# Nanobody contacts on the helices and strands of a glyoxalase-like domain

The target, a glyoxalase-like domain-containing protein from an unclassified Lysobacter, posed a problem of mixed chemistry. Its site placed charged side chains beside exposed backbone and small nonpolar patches, so a binder had to cover greasy surface while replacing the water stripped from polar groups.

Target sequence: MTQLSAAAVMFVDNVDRISAFYRGVAAMTVVHADDEHVVLEAAGFQLIVHAIRYSDAGETTTYPLREDGCIKLCLPVSDIDTARSVAVGLGGELWPPEREWQARGVRVCDGRDPEGNVFQLRQSVS

Starting nanobody (VHH): QVQLVETGGGLVQPGGSLRLSCTASGFTLSTYVATWYRQAPGKQRELVAVITPDGSAANYTDSVRGRFTISRDNTKNMVYLQMNSLKPEDTAVYYCNVDTGRSWGQGTQVTVSS

Predicted starting complex, target first:
């Protein structure tokens, strides 16, 4: 049985590291993997972590924060505090608790992945 | 390619416990994120638990949170899944993986039957 999910493609330098990050932080399942991309799935959404076709990933070891991206990945999680601990262990971070926001029954925290991409986590507080 | 062996599965009554083990030969696990997955008949493989390389933090799918515990002993090159308060819906083949799901072993069968 095949079901289409909403998806996003994220182009990254290190597919294994970035996919491990979102897999751990947001408890996403690997549904496909090869040398060029990994497909992660949770909550009816697929995140496709894909190698950059024009990048030399071996040359980049530090990543500035990408504050001016036009799209921000927003992922549901069961527990932002757990996700914060996992993010540190996987080479990223979540913003401090003082920068969290609540709206419409949702606790919200932004963070960065190991390549400086800004993302958001959302936790239901109902 | 990493080569991992899952053990510890079996038949257990609801409410029971099992401890799964994941061992590796010929290489060291301590630099890898380790993940337990499971696949029930007719269903897609799903993540169960994930643990950081040094074992300092772990995350779980909601259906097992509070009942299952992933851990690792890097001095013994082992990854574990302690499964408590088992339910029939936990019945599946359980797999350990560190290579981002590029290769899968045979897994270990867990059957929870009343």
């Amino acid at each position: 049985m095949t079901q289409l999910s909403a998806a996003a493609v994220m182009f990254v330098d290190n597919v294994d590291r970035i996919s491990a990050f979102y897999r751990g932080v947001a408890a996403m399942t690997v549904v496909h993997a090869d040398d060029e991309h990994v497909v992660l799935e949770a909550a009816g959404f697929q995140l496709i972590v894909h190698a950059i076709r024009y990048s030399d990933a071996g040359e980049t070891t530090t990543y500035p924060l990408r504050e001016d991206g036009c799209i921000k990945l927003c992922l549901p999680v069961s527990d932002i505090d757990t996700a914060r601990s996992v993010a540190v262990g996987l080479g990223g971070e979540l913003w401090p608790p003082e920068r969290e926001w609540q709206a419409r029954g949702v606790r919200v925290c932004d963070g960065r992945d190991p390549e400086g991409n800004v993302f958001q986590l959302r936790q239901s507080v109902s | 390619q990493v080569q991992l062996v899952e053990t510890g599965g079996g038949l257990v009554q609801p409410g029971g416990s099992l401890r799964l083990s994941c061992t590796a030969s010929g290489f060291t696990l301590s630099t890898y994120v380790a993940t337990w997955y499971r696949q029930a008949p007719g269903k897609q493989r799903e993540l169960v638990a994930v643990i950081t390389p040094d074992g300092s933090a772990a995350n779980y799918t909601d259906s097992v949170r509070g009942r299952f515990t992933i851990s690792r002993d890097n001095t013994k090159n082992m990854v574990y899944l302690q499964m408590n308060s088992l339910k029939p819906e936990d019945t599946a083949v359980y797999y350990c993986n560190v290579d981002t799901g590029r290769s899968w072993g045979q897994g270990t069968q867990v059957t929870v039957s009343s």

All structures and binding changes described here were predicted by a computational model, and none was observed experimentally. Residues were numbered sequentially along each chain, without an antibody numbering scheme.

In the starting model, nanobody framework residues Y37 and L47 met the target around T29, and framework D62 hydrogen-bonded to target S78. CDR2 lay across the helices bearing target G24 and V86, while CDR3 reached target D16 and V38. Each round introduced nanobody mutations into the template, the best design up to that point, and was judged against it.

## CDR3 and the helix bearing target R23

Round 1 combined T100N and R102H in CDR3. T100 had rested against target V38, while R102 had formed salt bridges with target D16 and D35 and a hydrogen bond to the D34 backbone. Predicted binding was greatly improved, and the variant became the template. N100 hydrogen-bonded to target S19, R23 and the D16 backbone, H102 lay against A33 and D34, and nanobody T35 gained contact with R23. An amide can both donate and accept hydrogen bonds, which plausibly suited this polar helix face and outweighed the lost salt bridges, although neither mutation was tested alone.

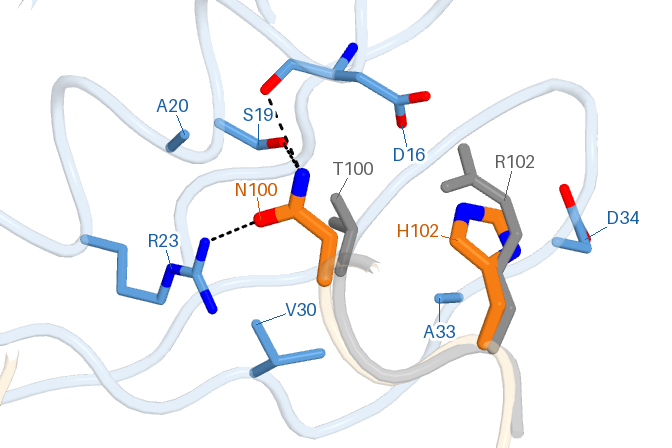
T100N and R102H near target D16, S19, R23, A33 and D34, with old side chains gray, new ones orange and target residues blue. In every panel, a dashed line is a polar contact in that particular model; the description keeps to bonds found in a majority of the models.

Round 2 paired T35Q in CDR1 with N100S. T35 had touched and hydrogen-bonded to target R23, and N100 had bonded to D16, S19 and R23. The pair ranked far worse, and the model could not place the nanobody reliably. Serine may have been too short to span the asparagine's partners, or glutamine too long beside R23.

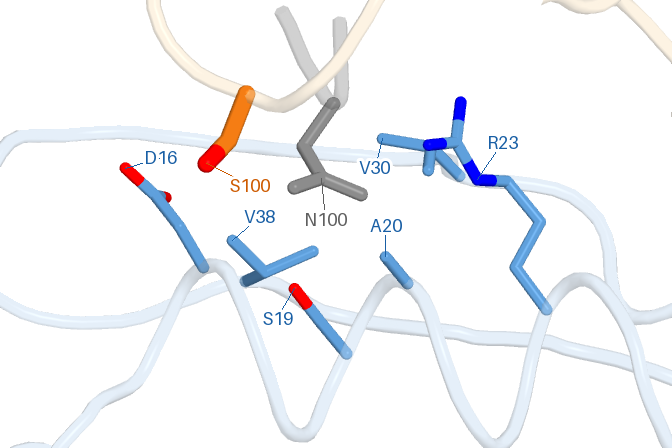
N100S, overlaid on the template's pose, near target D16, S19 and R23.

## CDR2 and the backbone around target G24

In round 3, V33P replaced a CDR1 residue lying against target A20, and N59D replaced a CDR2 residue that touched T82 and hydrogen-bonded to the backbone of G24 and V25. These mutations were predicted to weaken binding sharply, leaving no dependable arrangement of the complex. Aspartate cannot donate hydrogen bonds to backbone carbonyls as asparagine can, and proline might have distorted CDR1.

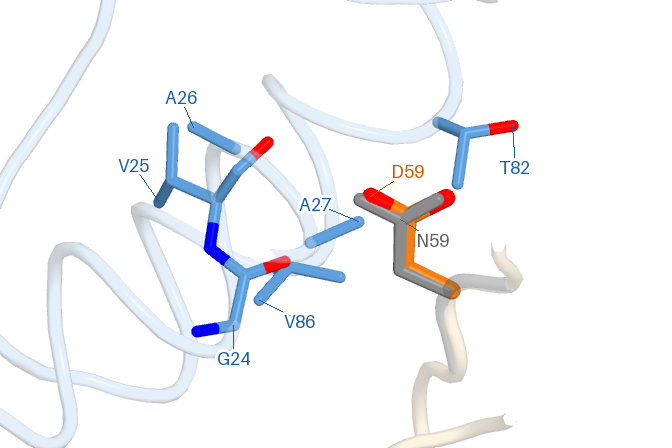
N59D, overlaid on the template's pose, near target G24, V25 and T82.

Round 4 introduced V50I, where valine had covered target G24, and N100T, where asparagine had bonded to D16, S19 and R23. Predicted binding was strongly reduced. I50 reached both R23 and G24, but T100 only grazed its target neighbors, and nanobody T35 lost its packing against R23. Since isoleucine kept the valine's contact, the missing hydrogen bonds at position 100 were the likelier cause.

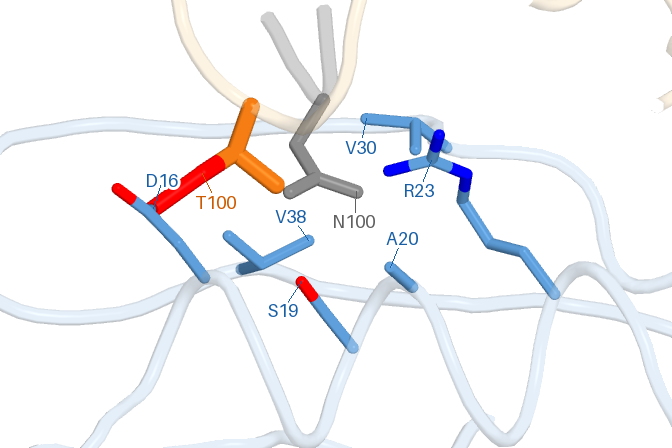
N100T beside target D16, S19, R23 and V38.

Round 5 brought together S56N, A57Y and N100L. S56 had made no lasting target contact, A57 had sat against target S85 and V86, and N100 had bonded to the D16–R23 stretch. The combination was predicted to be very harmful, and its docking was uncertain. Leucine resembles asparagine in size but offers no side-chain hydrogen bonds, and tyrosine may have crowded the helix at V86.

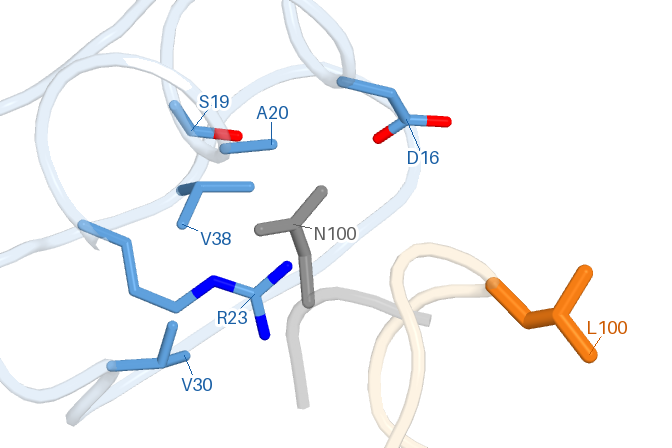
N100L, overlaid on the template's pose, near target D16, S19 and R23.

V50H and P53Y, both in CDR2, made up round 6. V50 had covered target G24, whereas P53 had only brushed G89 and L90. The variant ranked far below the template, with no trustworthy binding geometry. A polar ring may have fitted poorly over the glycine, and removing proline could have loosened the loop.

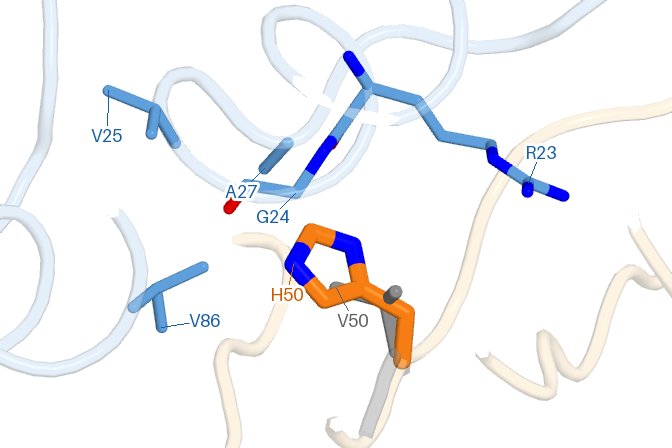
V50H, overlaid on the template's pose, near target R23, G24 and V25.

Round 7 tested V50S at the contact with target G24, together with N59F at the residue bonded to the G24 and V25 backbone. Predicted binding was much reduced, and the model settled on no clear placement. Serine would offer less nonpolar cover, while phenylalanine would leave the backbone without its polar partner.

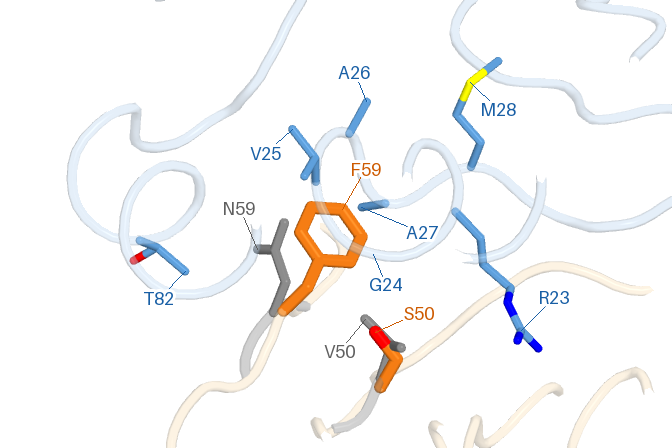
N59F and V50S, overlaid on the template's pose, near target G24, V25 and T82.

Round 8 made N59T and H102G, replacing that same backbone-binding asparagine and the histidine that lay on target A33 and D34. This pair was predicted to weaken binding severely, and the nanobody's position was doubtful. Threonine probably lacked the amide's reach, while glycine removed a contacting side chain and may have made CDR3 more flexible.

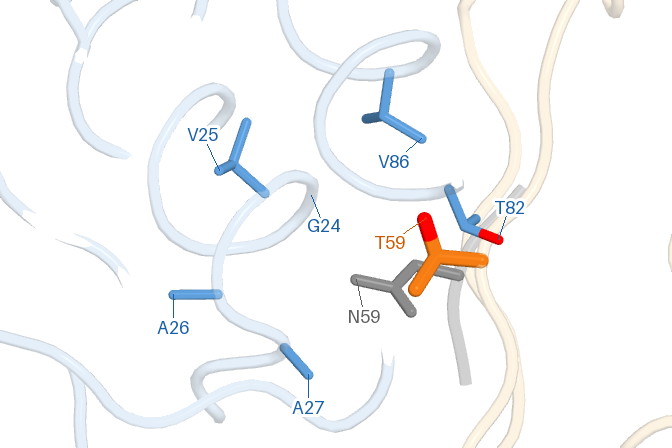
N59T near target G24, V25 and T82.

## Target R23 and the helix bearing L90

Round 9 combined T35D, T52I and A57S. T35 had hydrogen-bonded to target R23, T52 had contacted G89 and L90, and A57 had contacted S85 and V86. The set ranked better and was carried forward as the template. Nanobody D35 formed a salt bridge with R23, while I52 and S57 kept their predecessors' partners. Elsewhere, N100 gained a hydrogen bond to target D16, Y37 exchanged packing on V30 for a bond to its backbone, and L47 lost contact with R23. Charge pairing and a more hydrophobic surface against L90 were both plausible contributors, but their shares could not be separated.

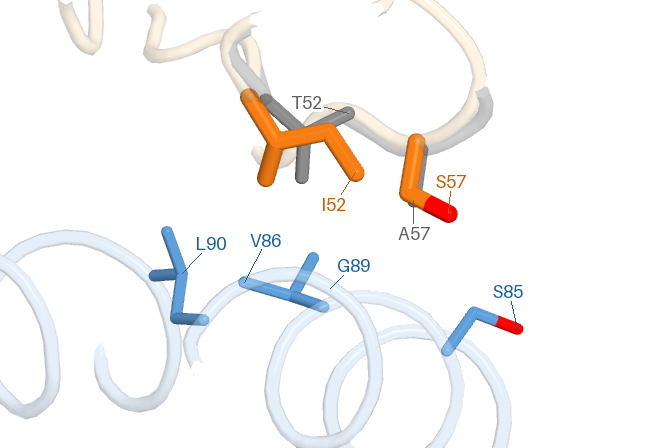
T52I and A57S beside target S85, V86, G89 and L90.

In round 10, D35Q altered the salt-bridge partner of target R23, I52S the residue covering G89 and L90, and N100Y the amide bonded to D16 and R23. Together they were predicted to be highly harmful, and no credible complex emerged. Lost charge, reduced nonpolar contact and a bulky ring among polar partners could each have contributed.

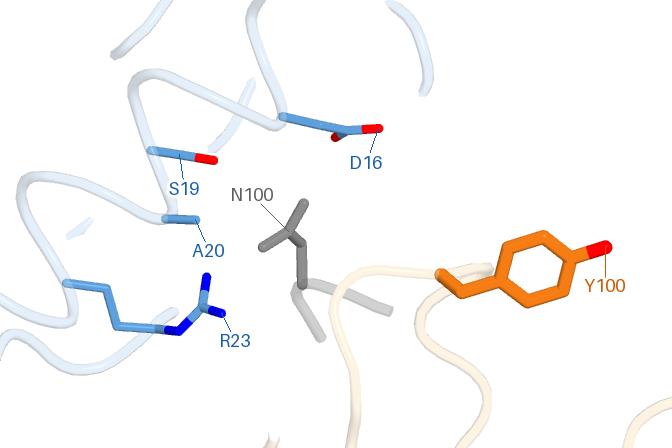
N100Y, overlaid on the template's pose, near target D16, S19, A20 and R23.

## The G24 patch and the strand around target A33

Round 11 introduced V50Q, G101I and H102Y. V50 had covered target G24, G101 had lightly touched V30 and A33, and H102 had lain against A33 and D34. The variant ranked much worse and could not be docked with confidence. Glutamine put a polar group where valine had packed, and the larger CDR3 residues may have crowded the target strand.

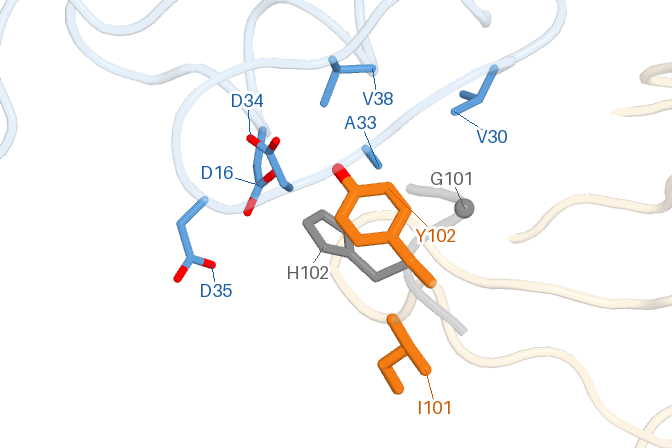
H102Y and G101I, overlaid on the template's pose, near target V30, A33 and D34.

Round 12 paired V50I, at the contact with target G24, with H102R, at the contact with A33 and D34. The pair was predicted to strengthen binding and became the template. I50 extended onto target R23, and R102 touched A33 while restoring the starting design's salt bridge to D16 and hydrogen bond to the D34 backbone. Added packing and charge complementarity may both have helped. In hindsight, N100T was the more probable liability in round 4, and T100N the more probable source of the gain in round 1.

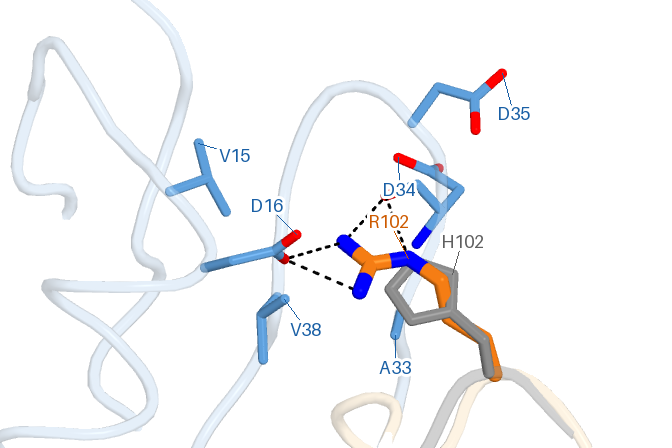
H102R beside target D16, A33, D34 and D35.

Round 13 applied I50W and N100V. I50 had rested on target R23 and G24, and N100 had touched V38 while bonding to D16, S19 and R23. Predicted binding was drastically reduced, with no well-defined pose. Tryptophan was probably too large for the space over G24, and valine could not reproduce the amide's hydrogen bonds.

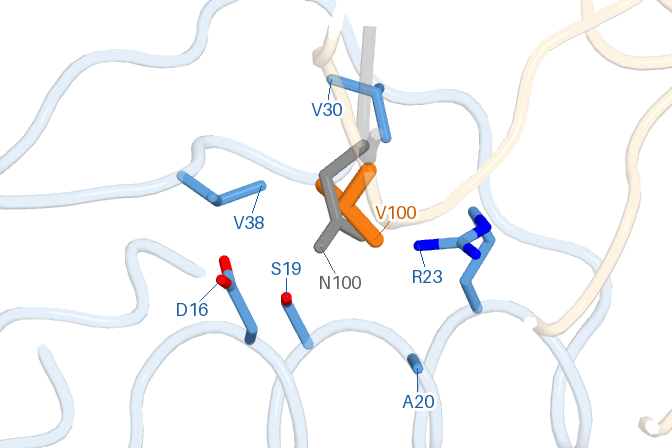
N100V, overlaid on the template's pose, near target D16, S19, R23 and V38.

## CDR1 and CDR2 across both helices

Round 14 comprised V33L, I52V and S57R. V33 had skimmed target A20, R23 and L90, I52 had covered G89 and L90, and S57 had met S85 and V86. The design ranked far worse. L33 lay against A20 and L90, R57 kept the serine's neighbors and added a hydrogen bond to S85, and V52 retained L90 but lost G89. These modest changes did not explain so large a drop.

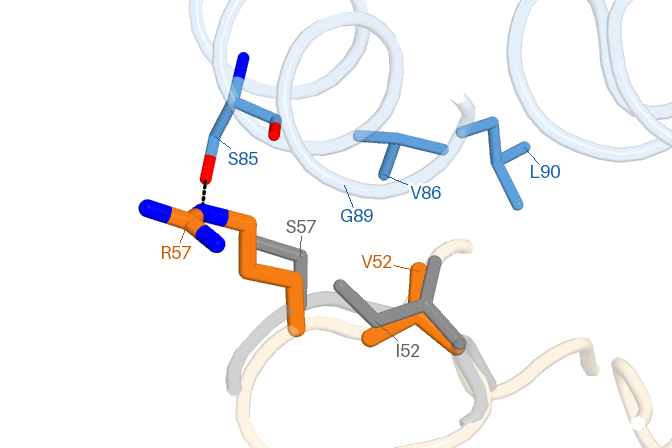
S57R and I52V beside target S85, V86, G89 and L90.

Round 15 joined D35Q, N59L and N100Y, at residues that had bonded respectively to target R23, the G24 and V25 backbone, and the D16, S19 and R23 group. The mutations were predicted to weaken binding greatly, and the model offered no reliable placement. Replacing the salt bridge and both asparagines probably removed much of the polar contact that oriented the nanobody.

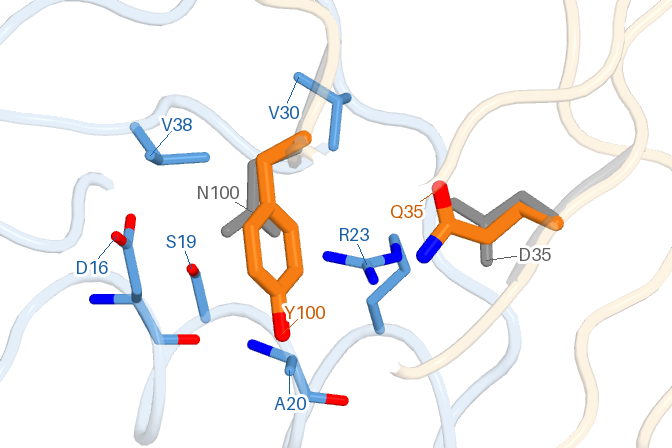
N100Y and D35Q, overlaid on the template's pose, near target D16, S19 and R23.

For round 16, D35N and I50F changed the aspartate paired with target R23 and the isoleucine lying on R23 and G24. They were predicted to be strongly harmful, leaving the binding mode unresolved. Asparagine kept the aspartate's shape without its charge, and the phenyl ring may have held the nanobody away from the helix.

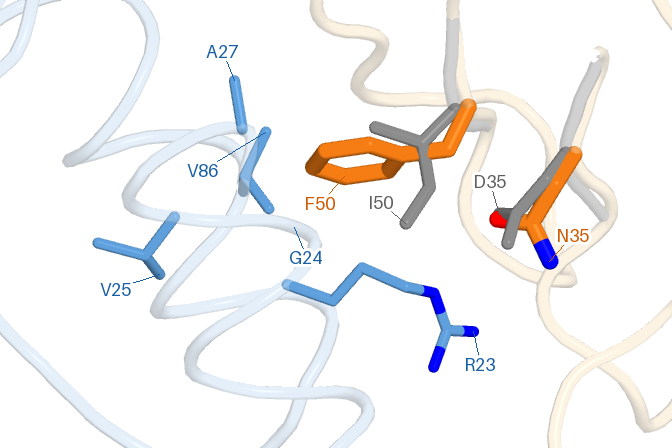
I50F and D35N, overlaid on the template's pose, near target R23, G24 and V25.

Round 17 placed D35E and I50Q at the same contacts with target R23 and G24. This variant ranked far below the template, and its geometry was unreliable. Glutamate preserved the charge, so its extra length, the polar glutamine over G24, or both may have been responsible.

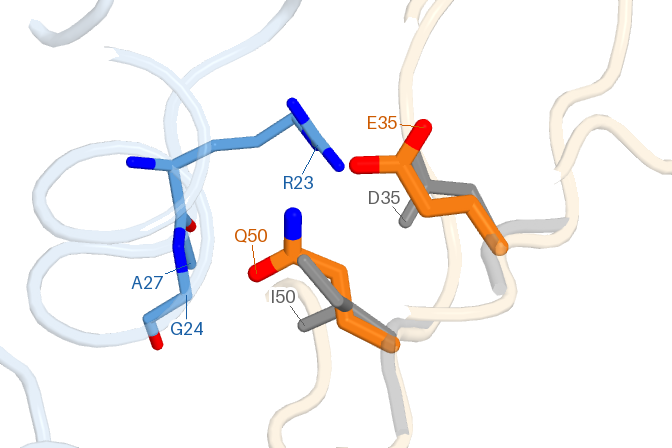
I50Q and D35E, overlaid on the template's pose, near target R23, G24 and A27.

Round 18 changed CDR2 through I50A, I52F and S57V. The original residues had covered target R23 and G24, G89 and L90, and S85 and V86, respectively. Predicted binding was heavily reduced, without a convincing docked structure. Alanine could have left a gap at one helix while phenylalanine and branched valine crowded the other.

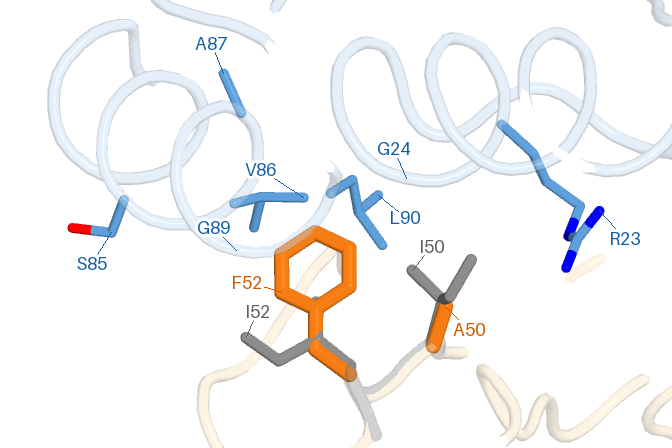
I52F and I50A, overlaid on the template's pose, near target R23, G24, G89 and L90.

Round 19 combined D35K, I50H and A58M. Nanobody D35 had paired with target R23, I50 had lain on R23 and G24, and A58 had made only glancing contact with T82 and V86. The combination ranked much worse, and the nanobody could not be positioned with any certainty. Lysine would be expected to repel R23, and histidine again put a polar ring over G24.

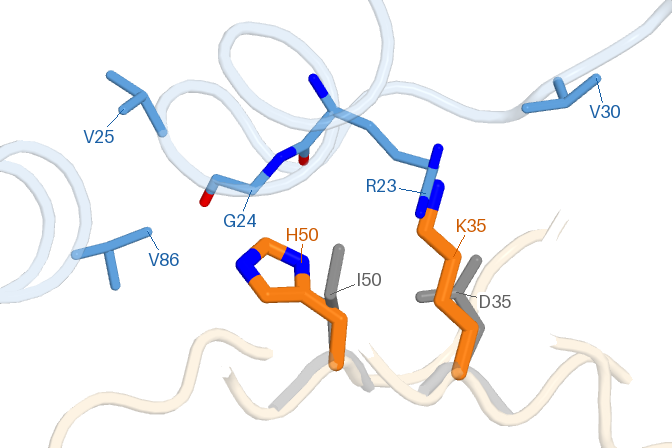
I50H and D35K, overlaid on the template's pose, near target R23, G24 and V25.

## The assembled interface

The best design overall came from round 12. It ranked far better than the start, and its interface was modelled with confidence. It carried T35D, V50I, T52I, A57S and T100N, with position 102 returned to arginine.

Final nanobody: QVQLVETGGGLVQPGGSLRLSCTASGFTLSTYVADWYRQAPGKQRELVAIIIPDGSSANYTDSVRGRFTISRDNTKNMVYLQMNSLKPEDTAVYYCNVDNGRSWGQGTQVTVSS

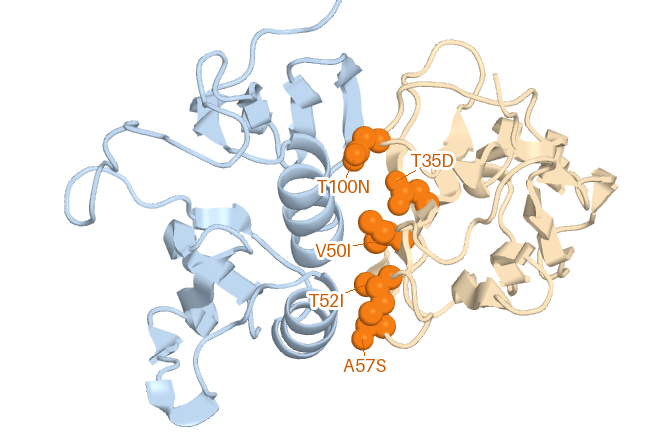
The final complex, with the target pale blue, the nanobody pale orange and side chains that differ from the start as orange spheres.

The predictions favored a polar center built around target R23. On the nanobody, this meant an aspartate at 35 to pair with that arginine, an asparagine at 100 to link D16, S19 and R23, and an arginine at 102 to engage D16 and the D34 backbone, although histidine was also accommodated there. An asparagine at 59 served the backbone of target G24 and V25.

Around this center, the model preferred compact packing: isoleucine at 50 over target R23 and G24, isoleucine at 52 over G89 and L90, and a small serine or alanine at 57 against S85 and V86. Framework Y37 and L47 held the target's A27–V30 segment and D62 bonded to S78, but none of these was varied.

Because mutations always came in groups, the preferences at single positions remained inferences. The predictions argued against replacing either asparagine, placing a longer or positive side chain at 35, putting aromatic, polar or very small residues at 50, and adding bulk at 57.